Side-chain swaps in a minibinder against an NtrC family response regulator

The target is a DNA-binding NtrC family response regulator from Alphaproteobacteria.

Target sequence: MPAKKVSVVEDEFLLALNLEQTLVQHGWHVMGPVGTVRDALALLQEELPVAAILDVNLGRETVTPVAVHLRERGVPFALASAYAKPEQYGGDILAGAPNAGKPTDTRRLLAILQQFVGPDLTSDRRDSRLQQHVDGTPSKPKAR

Starting minibinder: SEEEELKREVDELFNRLMALAEEHEILKKEAPGSEEMKRVREAFEEVVKEYRRKRNEYYRRFS

Backbone model:
């Protein structure tokens, strides 16, 4: 099974690399990091992540077209923004997206991502492993 | 092992990216818009493509 992939869109190189390092240390595979709308959309056309982390301000442009693309495809995203109301800067598409802040709070970001993928996905993998090993369940054959 | 060798290559490329990113930060504060800043950004963008390719290979083969 492919690992959980997260797309990172951040134009400040050092912030992007620090974020990637944190995500990899916590079991995520990273798409990117990329710093422009063009590069982000190019990667998203190749495959979709299970979640994305978006900086709202990418210097000469906003991340808004990436957020639109993700929303159209049902991919949840978190913001990494210093703005209290990011939708006033980047448009209504950003309204309601959880914001891990800038500077980004690592624990809050990881909690947001965990909520996006949910315990059910984690439990499903654990259940599949348990099914193969039958390790704590009373062993009654299911084919009665 | 092939995994250890590929991981070393990925880590080396990441370290190069960190160094370029740190240099870019200094230039952004001290010489914004300079030719040096542009060259560092271009080098970063070039190295990140190779890093991403190698990292994604590592994901496919060993993760």
């Amino acid at each position: 099974m492919p690992a959980k992939k997260v797309s990172v869109v951040e134009d400040e190189f050092l912030l992007a690399l620090n974020l990637e390092q944190t995500l990899v240390q916590h079991g995520w595979h990273v798409m990117g990091p990329v710093g422009t709308v063009r590069d982000a959309l190019a990667l998203l056309q190749e495959e979709l992540p299970v979640a994305a982390i978006l900086d709202v301000n990418l210097g000469r442009e906003t991340v808004t077209p990436v957020a639109v693309h993700l929303r159209e495809r049902g991919v949840p995203f978190a913001l990494a923004s210093a703005y209290a109301k990011p939708e006033q800067y980047g448009g209504d598409i950003l309204a309601g997206a959880p914001n891990a802040g800038k500077p980004t709070d690592t624990r809050r970001l990881l909690a947001i991502l965990q909520q996006f993928v949910g315990p059910d996905l984690t439990s499903d993998r654990r259940d599949s492993r348990l099914q193969q090993h039958v390790d704590g369940t009373p062993s009654k054959p299911k084919a009665r | 092992s092939e995994e250890e060798e590929l991981k070393r290559e990925v880590d080396e490329l990441f370290n190069r990216l960190m160094a370029l990113a740190e240099e870019h930060e200094i230039l952004k504060k001290e010489a914004p818009g300079s030719e040096e800043m542009k060259r560092v950004r271009e080098a970063f963008e070039e190295v990140v493509k190779e890093y991403r390719r190698k990292r994604n290979e590592y994901y496919r083969r060993f993760s």

However plausible they look, all the structures and binding effects here are computed predictions, not measurements.

1. As a variant of the starting design, K28H with Y51R is predicted to be a far weaker binder. Position 28 makes no lasting contact with either side chain. On helix 2, Y51 lies against target E20 and hydrogen-bonds to it. Arginine makes a salt bridge instead, but the binder shifts and its Y59 loses a hydrogen bond to the backbone of target V30. Charge pairing may be a poor substitute for the ring's packing, though the swaps are not tested separately.

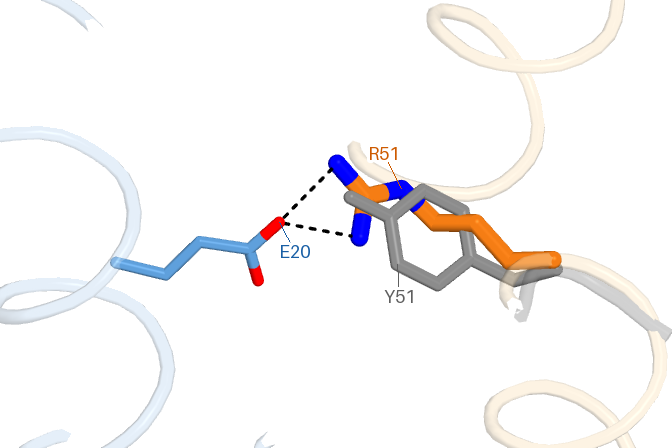
Y51R beside target E20, with the old binder laid onto the new pose, the old side chain gray, the new one orange and the target residue blue. Dashes in these pictures mark polar contacts in a single prediction; the discussion ignores those that don't recur across predictions.

2. One would expect the S63H variant, compared with the starting design, to bind far more weakly. The binder's last residue, S63, only grazes target H29, and with histidine there the binder cannot be placed reliably. So marginal a contact does not explain so large an effect.

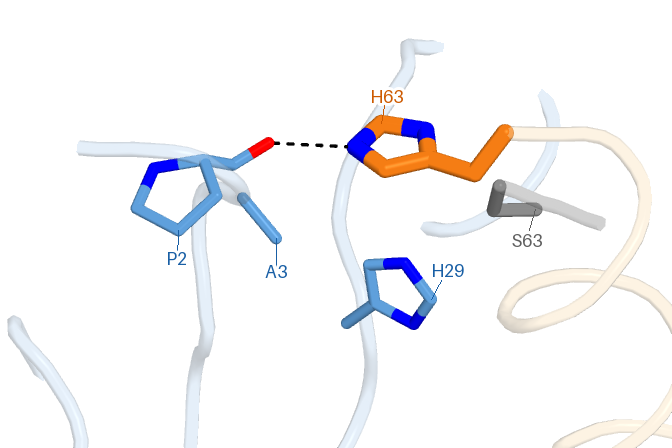
S63H with target P2, A3 and H29.

3. For E22Q with F44M, predicted binding is far lower than for the starting design. Position 22, on helix 1, gives up a glancing contact with target L14. On helix 2, F44 rests against target F13 and L17, whereas methionine meets F13 and L14. The binder moves, bringing its V48 onto target F13 and its R52 onto target P33, but its M18 and A21 leave target L14 and its Y51 no longer hydrogen-bonds to target E20. Perhaps the rigid ring holds the helices in register.

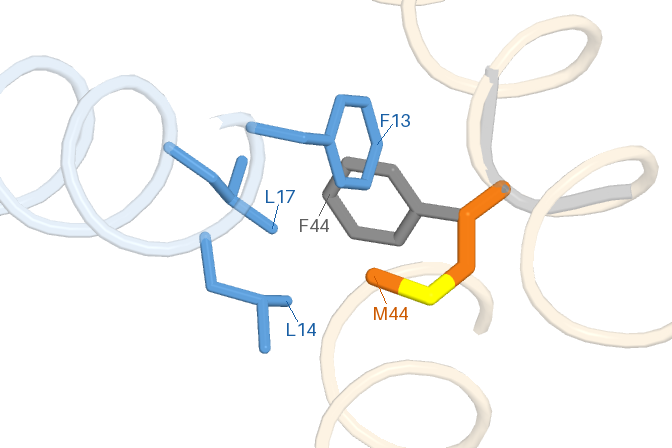
F44M with target F13, L14 and L17, the old binder superposed on the new pose.

4. With the starting design as the baseline, E22D sharply lowers predicted affinity. E22 only brushes target L14, and aspartate keeps the charge while being a methylene shorter, yet no dependable binding mode emerges. Aspartate's poor helix propensity could contribute, but the contacts offer no explanation.

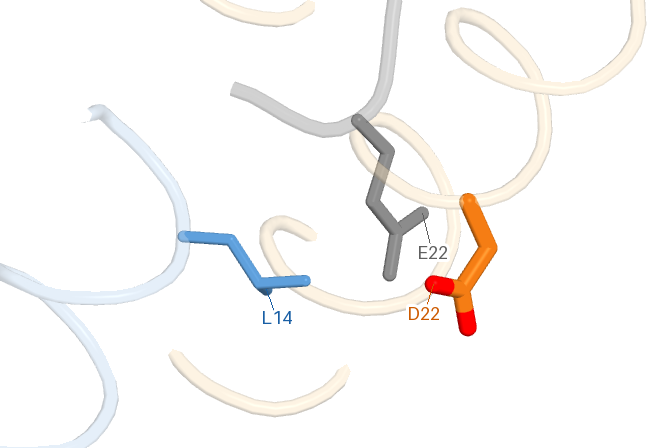
E22D beside target L14.

5. The variant carrying F14V and H24T is modelled as a far worse binder than the starting design. Both rings project from helix 1, F14 onto target L17 and Q21, and H24 onto target F13. With small, beta-branched replacements, the binder's placement becomes uncertain. They probably cover this largely hydrophobic surface poorly, although the trial cannot apportion the loss.

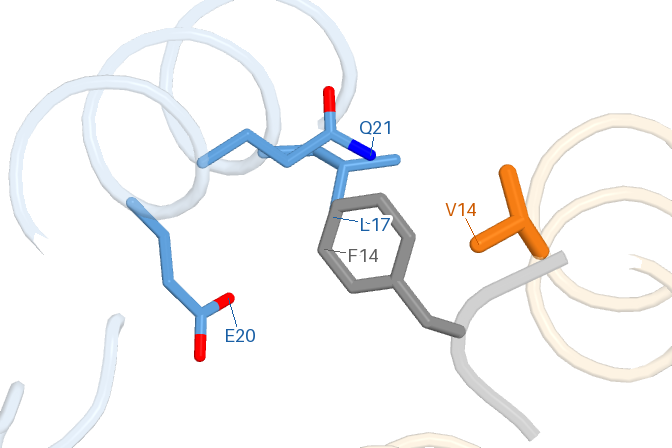
F14V with target L17, E20 and Q21.

6. Put simply, M18E with R41I is predicted to make the starting binder stick less tightly. M18, on helix 1, spans target L14 and L17, while glutamate keeps only L14. Isoleucine at 41 still meets target F13. The binder resettles, gaining contact with target V24 and a salt bridge from its R52 to target E20, but its F44 leaves target L17 and its Y51 leaves target E20. A carboxylate among leucines is a plausible cost, though it is not isolated here.

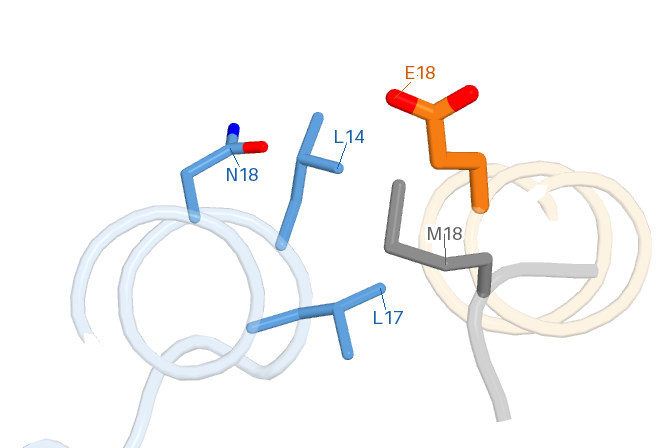
M18E with target L14, L17 and N18.

7. As a variant of the starting design, R41K is a stronger binder in the prediction, and it becomes the best design so far. Arginine and lysine both lean on target F13 from helix 2, and both carry a positive charge. The slimmer lysine may sit more comfortably against the ring, but the unchanged contacts do not account for the gain.

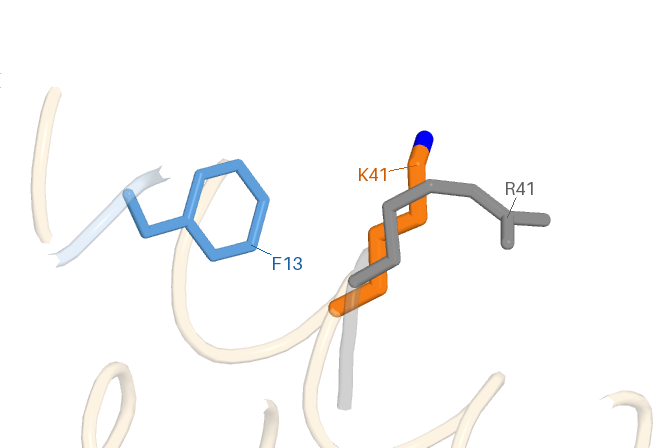
R41K beside target F13.

8. One would expect K41M with F44I to bind far more weakly than the best design so far. Binder K41 and F44 both touch target F13, and F44 also reaches target L17. After the swaps, no convincing complex is found. Both replacements are hydrophobic, so greasiness alone seems insufficient around target F13, and shape probably matters.

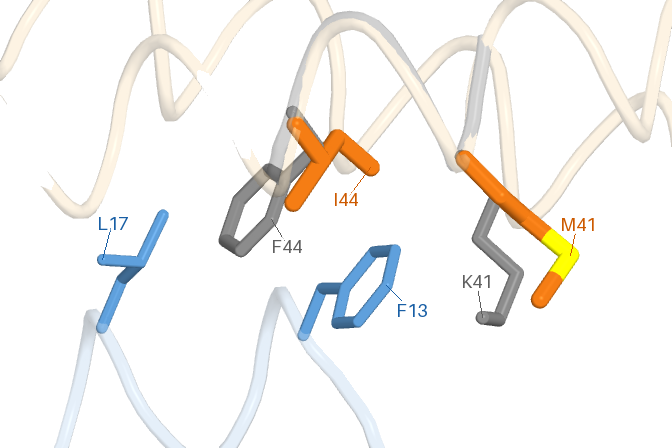
F44I and K41M with target F13 and L17, the variant laid onto the earlier design's pose.

9. For F14V alone, computed binding is far lower than for the best design so far. Valine still touches target Q21 but no longer reaches target L17. As the pose changes, binder M18 comes off target L14 and binder F44 comes off target L17. This isolates one swap from trial 5, and suggests that the large ring at 14 also keeps its neighbors seated.

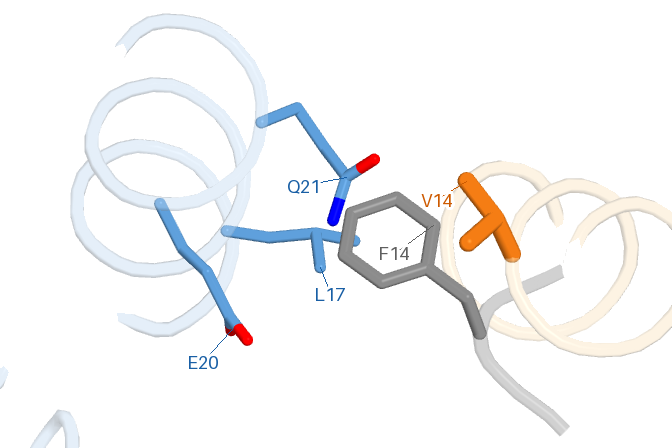
F14V with target L17, E20 and Q21.

10. With the best design so far as the baseline, R52K raises predicted affinity and is carried forward. On helix 2, arginine only skims target G32, P33 and V34. Lysine settles against G32 and P33 of that loop and hydrogen-bonds to the P33 backbone, while binder F14 picks up contact with target E20. A closer fit, with a donor for the loop's carbonyl, is the likely benefit.

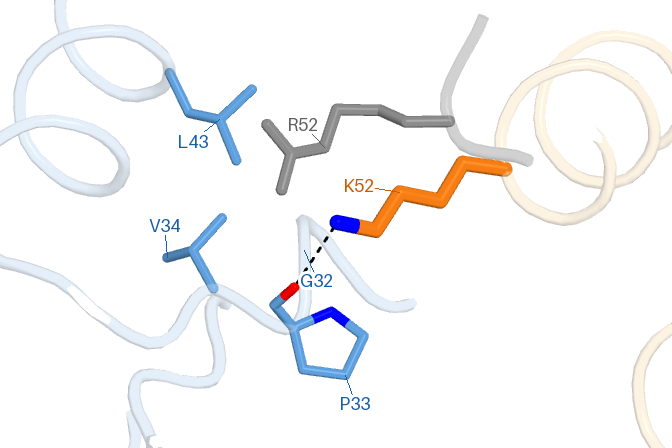
R52K with target G32, P33, V34 and L43.

11. The variant with V48H and K52M is modelled as a better binder than the best design so far, and both swaps are kept. V48 has no persistent contact, but histidine there hydrogen-bonds to the backbone of target P33. Methionine, a helical turn along, gives up lysine's hold on P33 and stays against target G32, and binder F14 loses its contact with target E20. The backbone bond in effect passes from 52 to 48, perhaps with better geometry, though the gain can only be assigned to the pair.

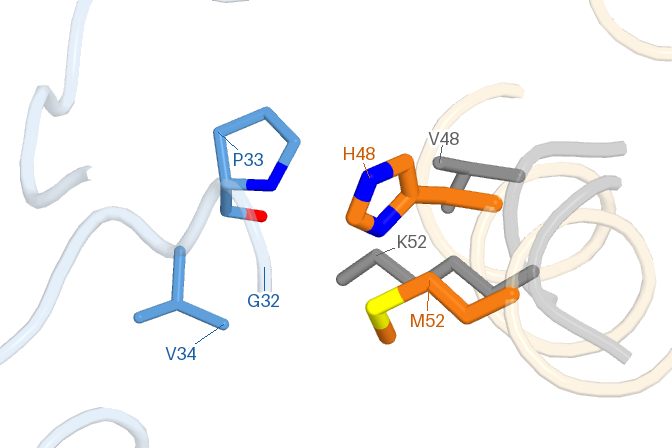
K52M and V48H with target G32, P33 and V34.

12. Put simply, F44I with Y59T is expected to make the best design so far stick less tightly. Isoleucine keeps target F13 but loses target L17. Threonine, near the end of helix 2, keeps target H29 but loses tyrosine's hydrogen bond to the target V30 backbone. The binder shifts so that its L17 and H48 meet target F13 while its A21 and H24 withdraw. Shorter reach at either position could be responsible.

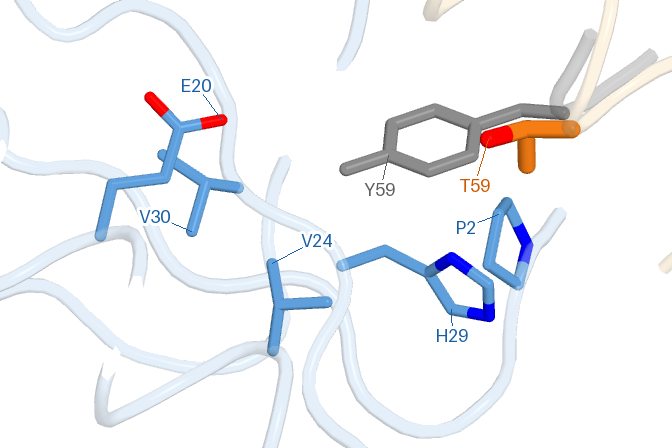
Y59T with target P2, E20, V24, H29 and V30.

13. As a variant of the best design so far, E22I is predicted to be about equally effective, and it is not kept. E22 by now rests on target L14, and isoleucine does likewise, while binder E25 loses its contact with that leucine. A hydrophobic partner should suit L14, so a small gain and a small loss may be cancelling.

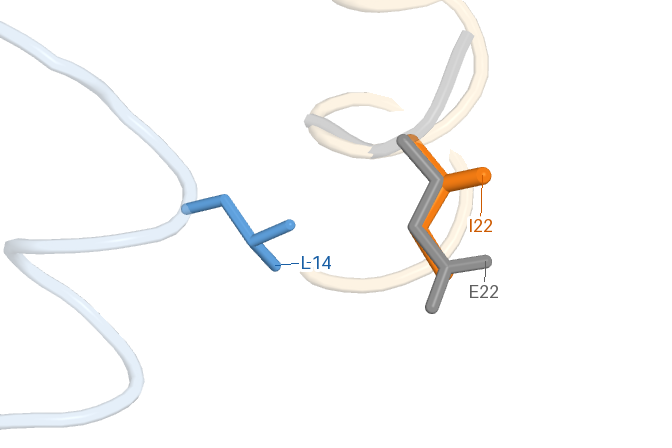
E22I beside target L14.

14. One would expect E22L with Y59N to bind about as tightly as the best design so far, which stays in place. Neither the new leucine nor binder E25 stays in contact with target L14. Asparagine still lies against target H29 but lacks the hydrogen bond to target V30. That bond therefore looks dispensable here, which points to F44I as the likelier problem in trial 12.

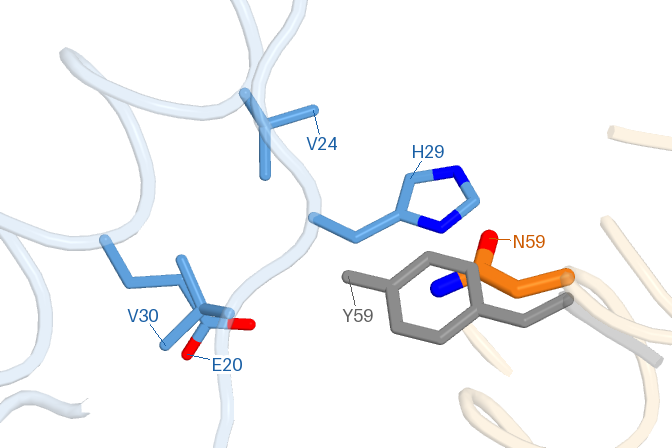
Y59N with target E20, V24, H29 and V30.

15. For F14Y with F44L, predicted binding is lower than for the best design so far. Tyrosine stays on target L17 and hydrogen-bonds to its backbone, but leaves target Q21. Leucine holds target F13 without reaching target L17. Much as in trial 12, binder H48 moves onto target F13 while binder A21 and H24 come off it. The shared rearrangement suggests the missing F44 ring as a cause, without proving it.

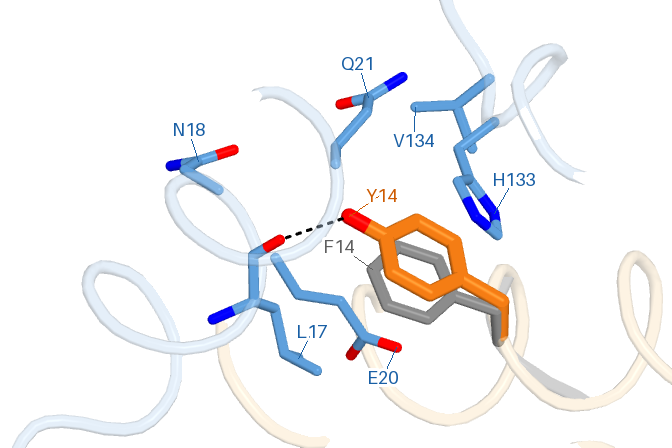
F14Y with target residues including L17, N18, E20 and Q21, the old binder superposed on the new pose.

16. Against the best design so far, A19E with E22L keeps predicted affinity near baseline, and neither swap is retained. Position 19, on helix 1, has no stable target contact before or after. Leucine at 22 does rest on target L14 this time, and binder E25 again lets go of it, apparently much the same trade as with isoleucine.

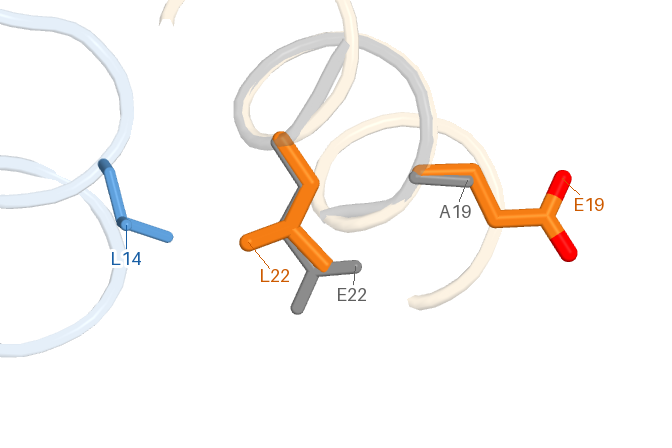
E22L and A19E with target L14, the old binder laid onto the new pose.

17. The M18W variant is modelled as roughly as good a binder as the best design so far, so methionine stays. Tryptophan preserves the packing against target L14 and L17 and extends to target N18. There seems to be room for a larger hydrophobic side chain here, but little reward for it.

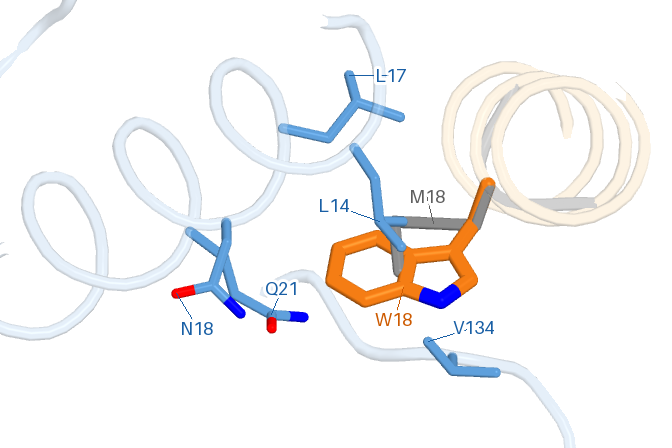
M18W with target residues including L14, L17 and N18, the old binder overlaid on the new pose.

18. Put simply, E25A is predicted to leave the best design so far sticking much as before, and it is not adopted. E25, late in helix 1, touches target L14 but sits near the like-charged target E12. Alanine removes both the contact and the repulsion, and binder K28 forms a salt bridge with E12. Better electrostatics may merely offset the lost packing.

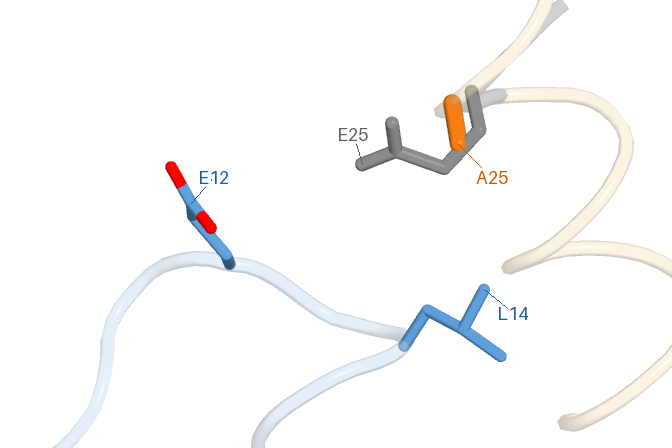
E25A with target E12 and L14.

The best design overall comes from trial 11 and carries R41K, V48H and R52M relative to the start. It is predicted to bind far better than the starting design, with a confidently modelled interface.

Final sequence: SEEEELKREVDELFNRLMALAEEHEILKKEAPGSEEMKRVKEAFEEVHKEYMRKRNEYYRRFS

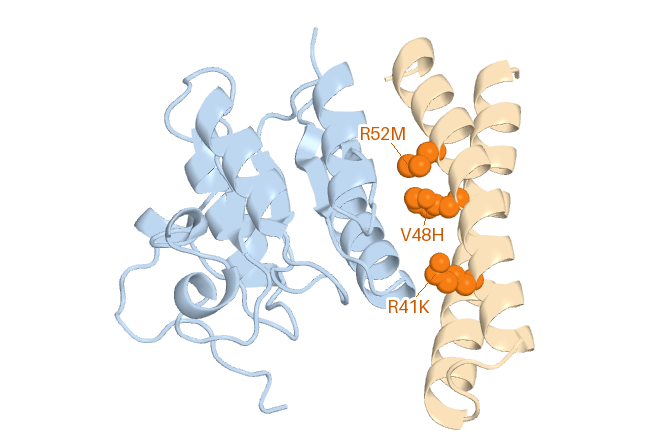
The whole final complex, with the target pale blue, the binder pale orange and side chains that differ from the start as orange spheres.

The predictions favor a binder that covers the target's hydrophobic patch of F13, L14 and L17. Binder F14 and F44 appear central, supported by the binder's L17, M18, A21 and H24. Phenylalanine is preferred at both central positions: valine at 14 is very costly on its own, and every variant lacking F44 fares worse, although each carries a second swap. Position 18 accepts methionine or tryptophan, and at 41 lysine is favored over arginine.

Along helix 2, the predictions favor keeping Y51 and R55 as polar partners for target E20, and offering a hydrogen-bond donor to the backbone of target P33. Of the arrangements tried, H48 with M52 against target G32 does this best.

The edges are more permissive in the models: binder position 22 takes isoleucine or leucine, 25 takes alanine and 59 takes asparagine, all without clear gain. Even so, the predictions argue against aspartate at 22 and histidine at 63, and, on evidence from paired swaps only, against glutamate at 18 and arginine at 51. New salt bridges or hydrogen bonds do not rescue predicted binding when the binder shifts and its packing on the hydrophobic patch is disturbed.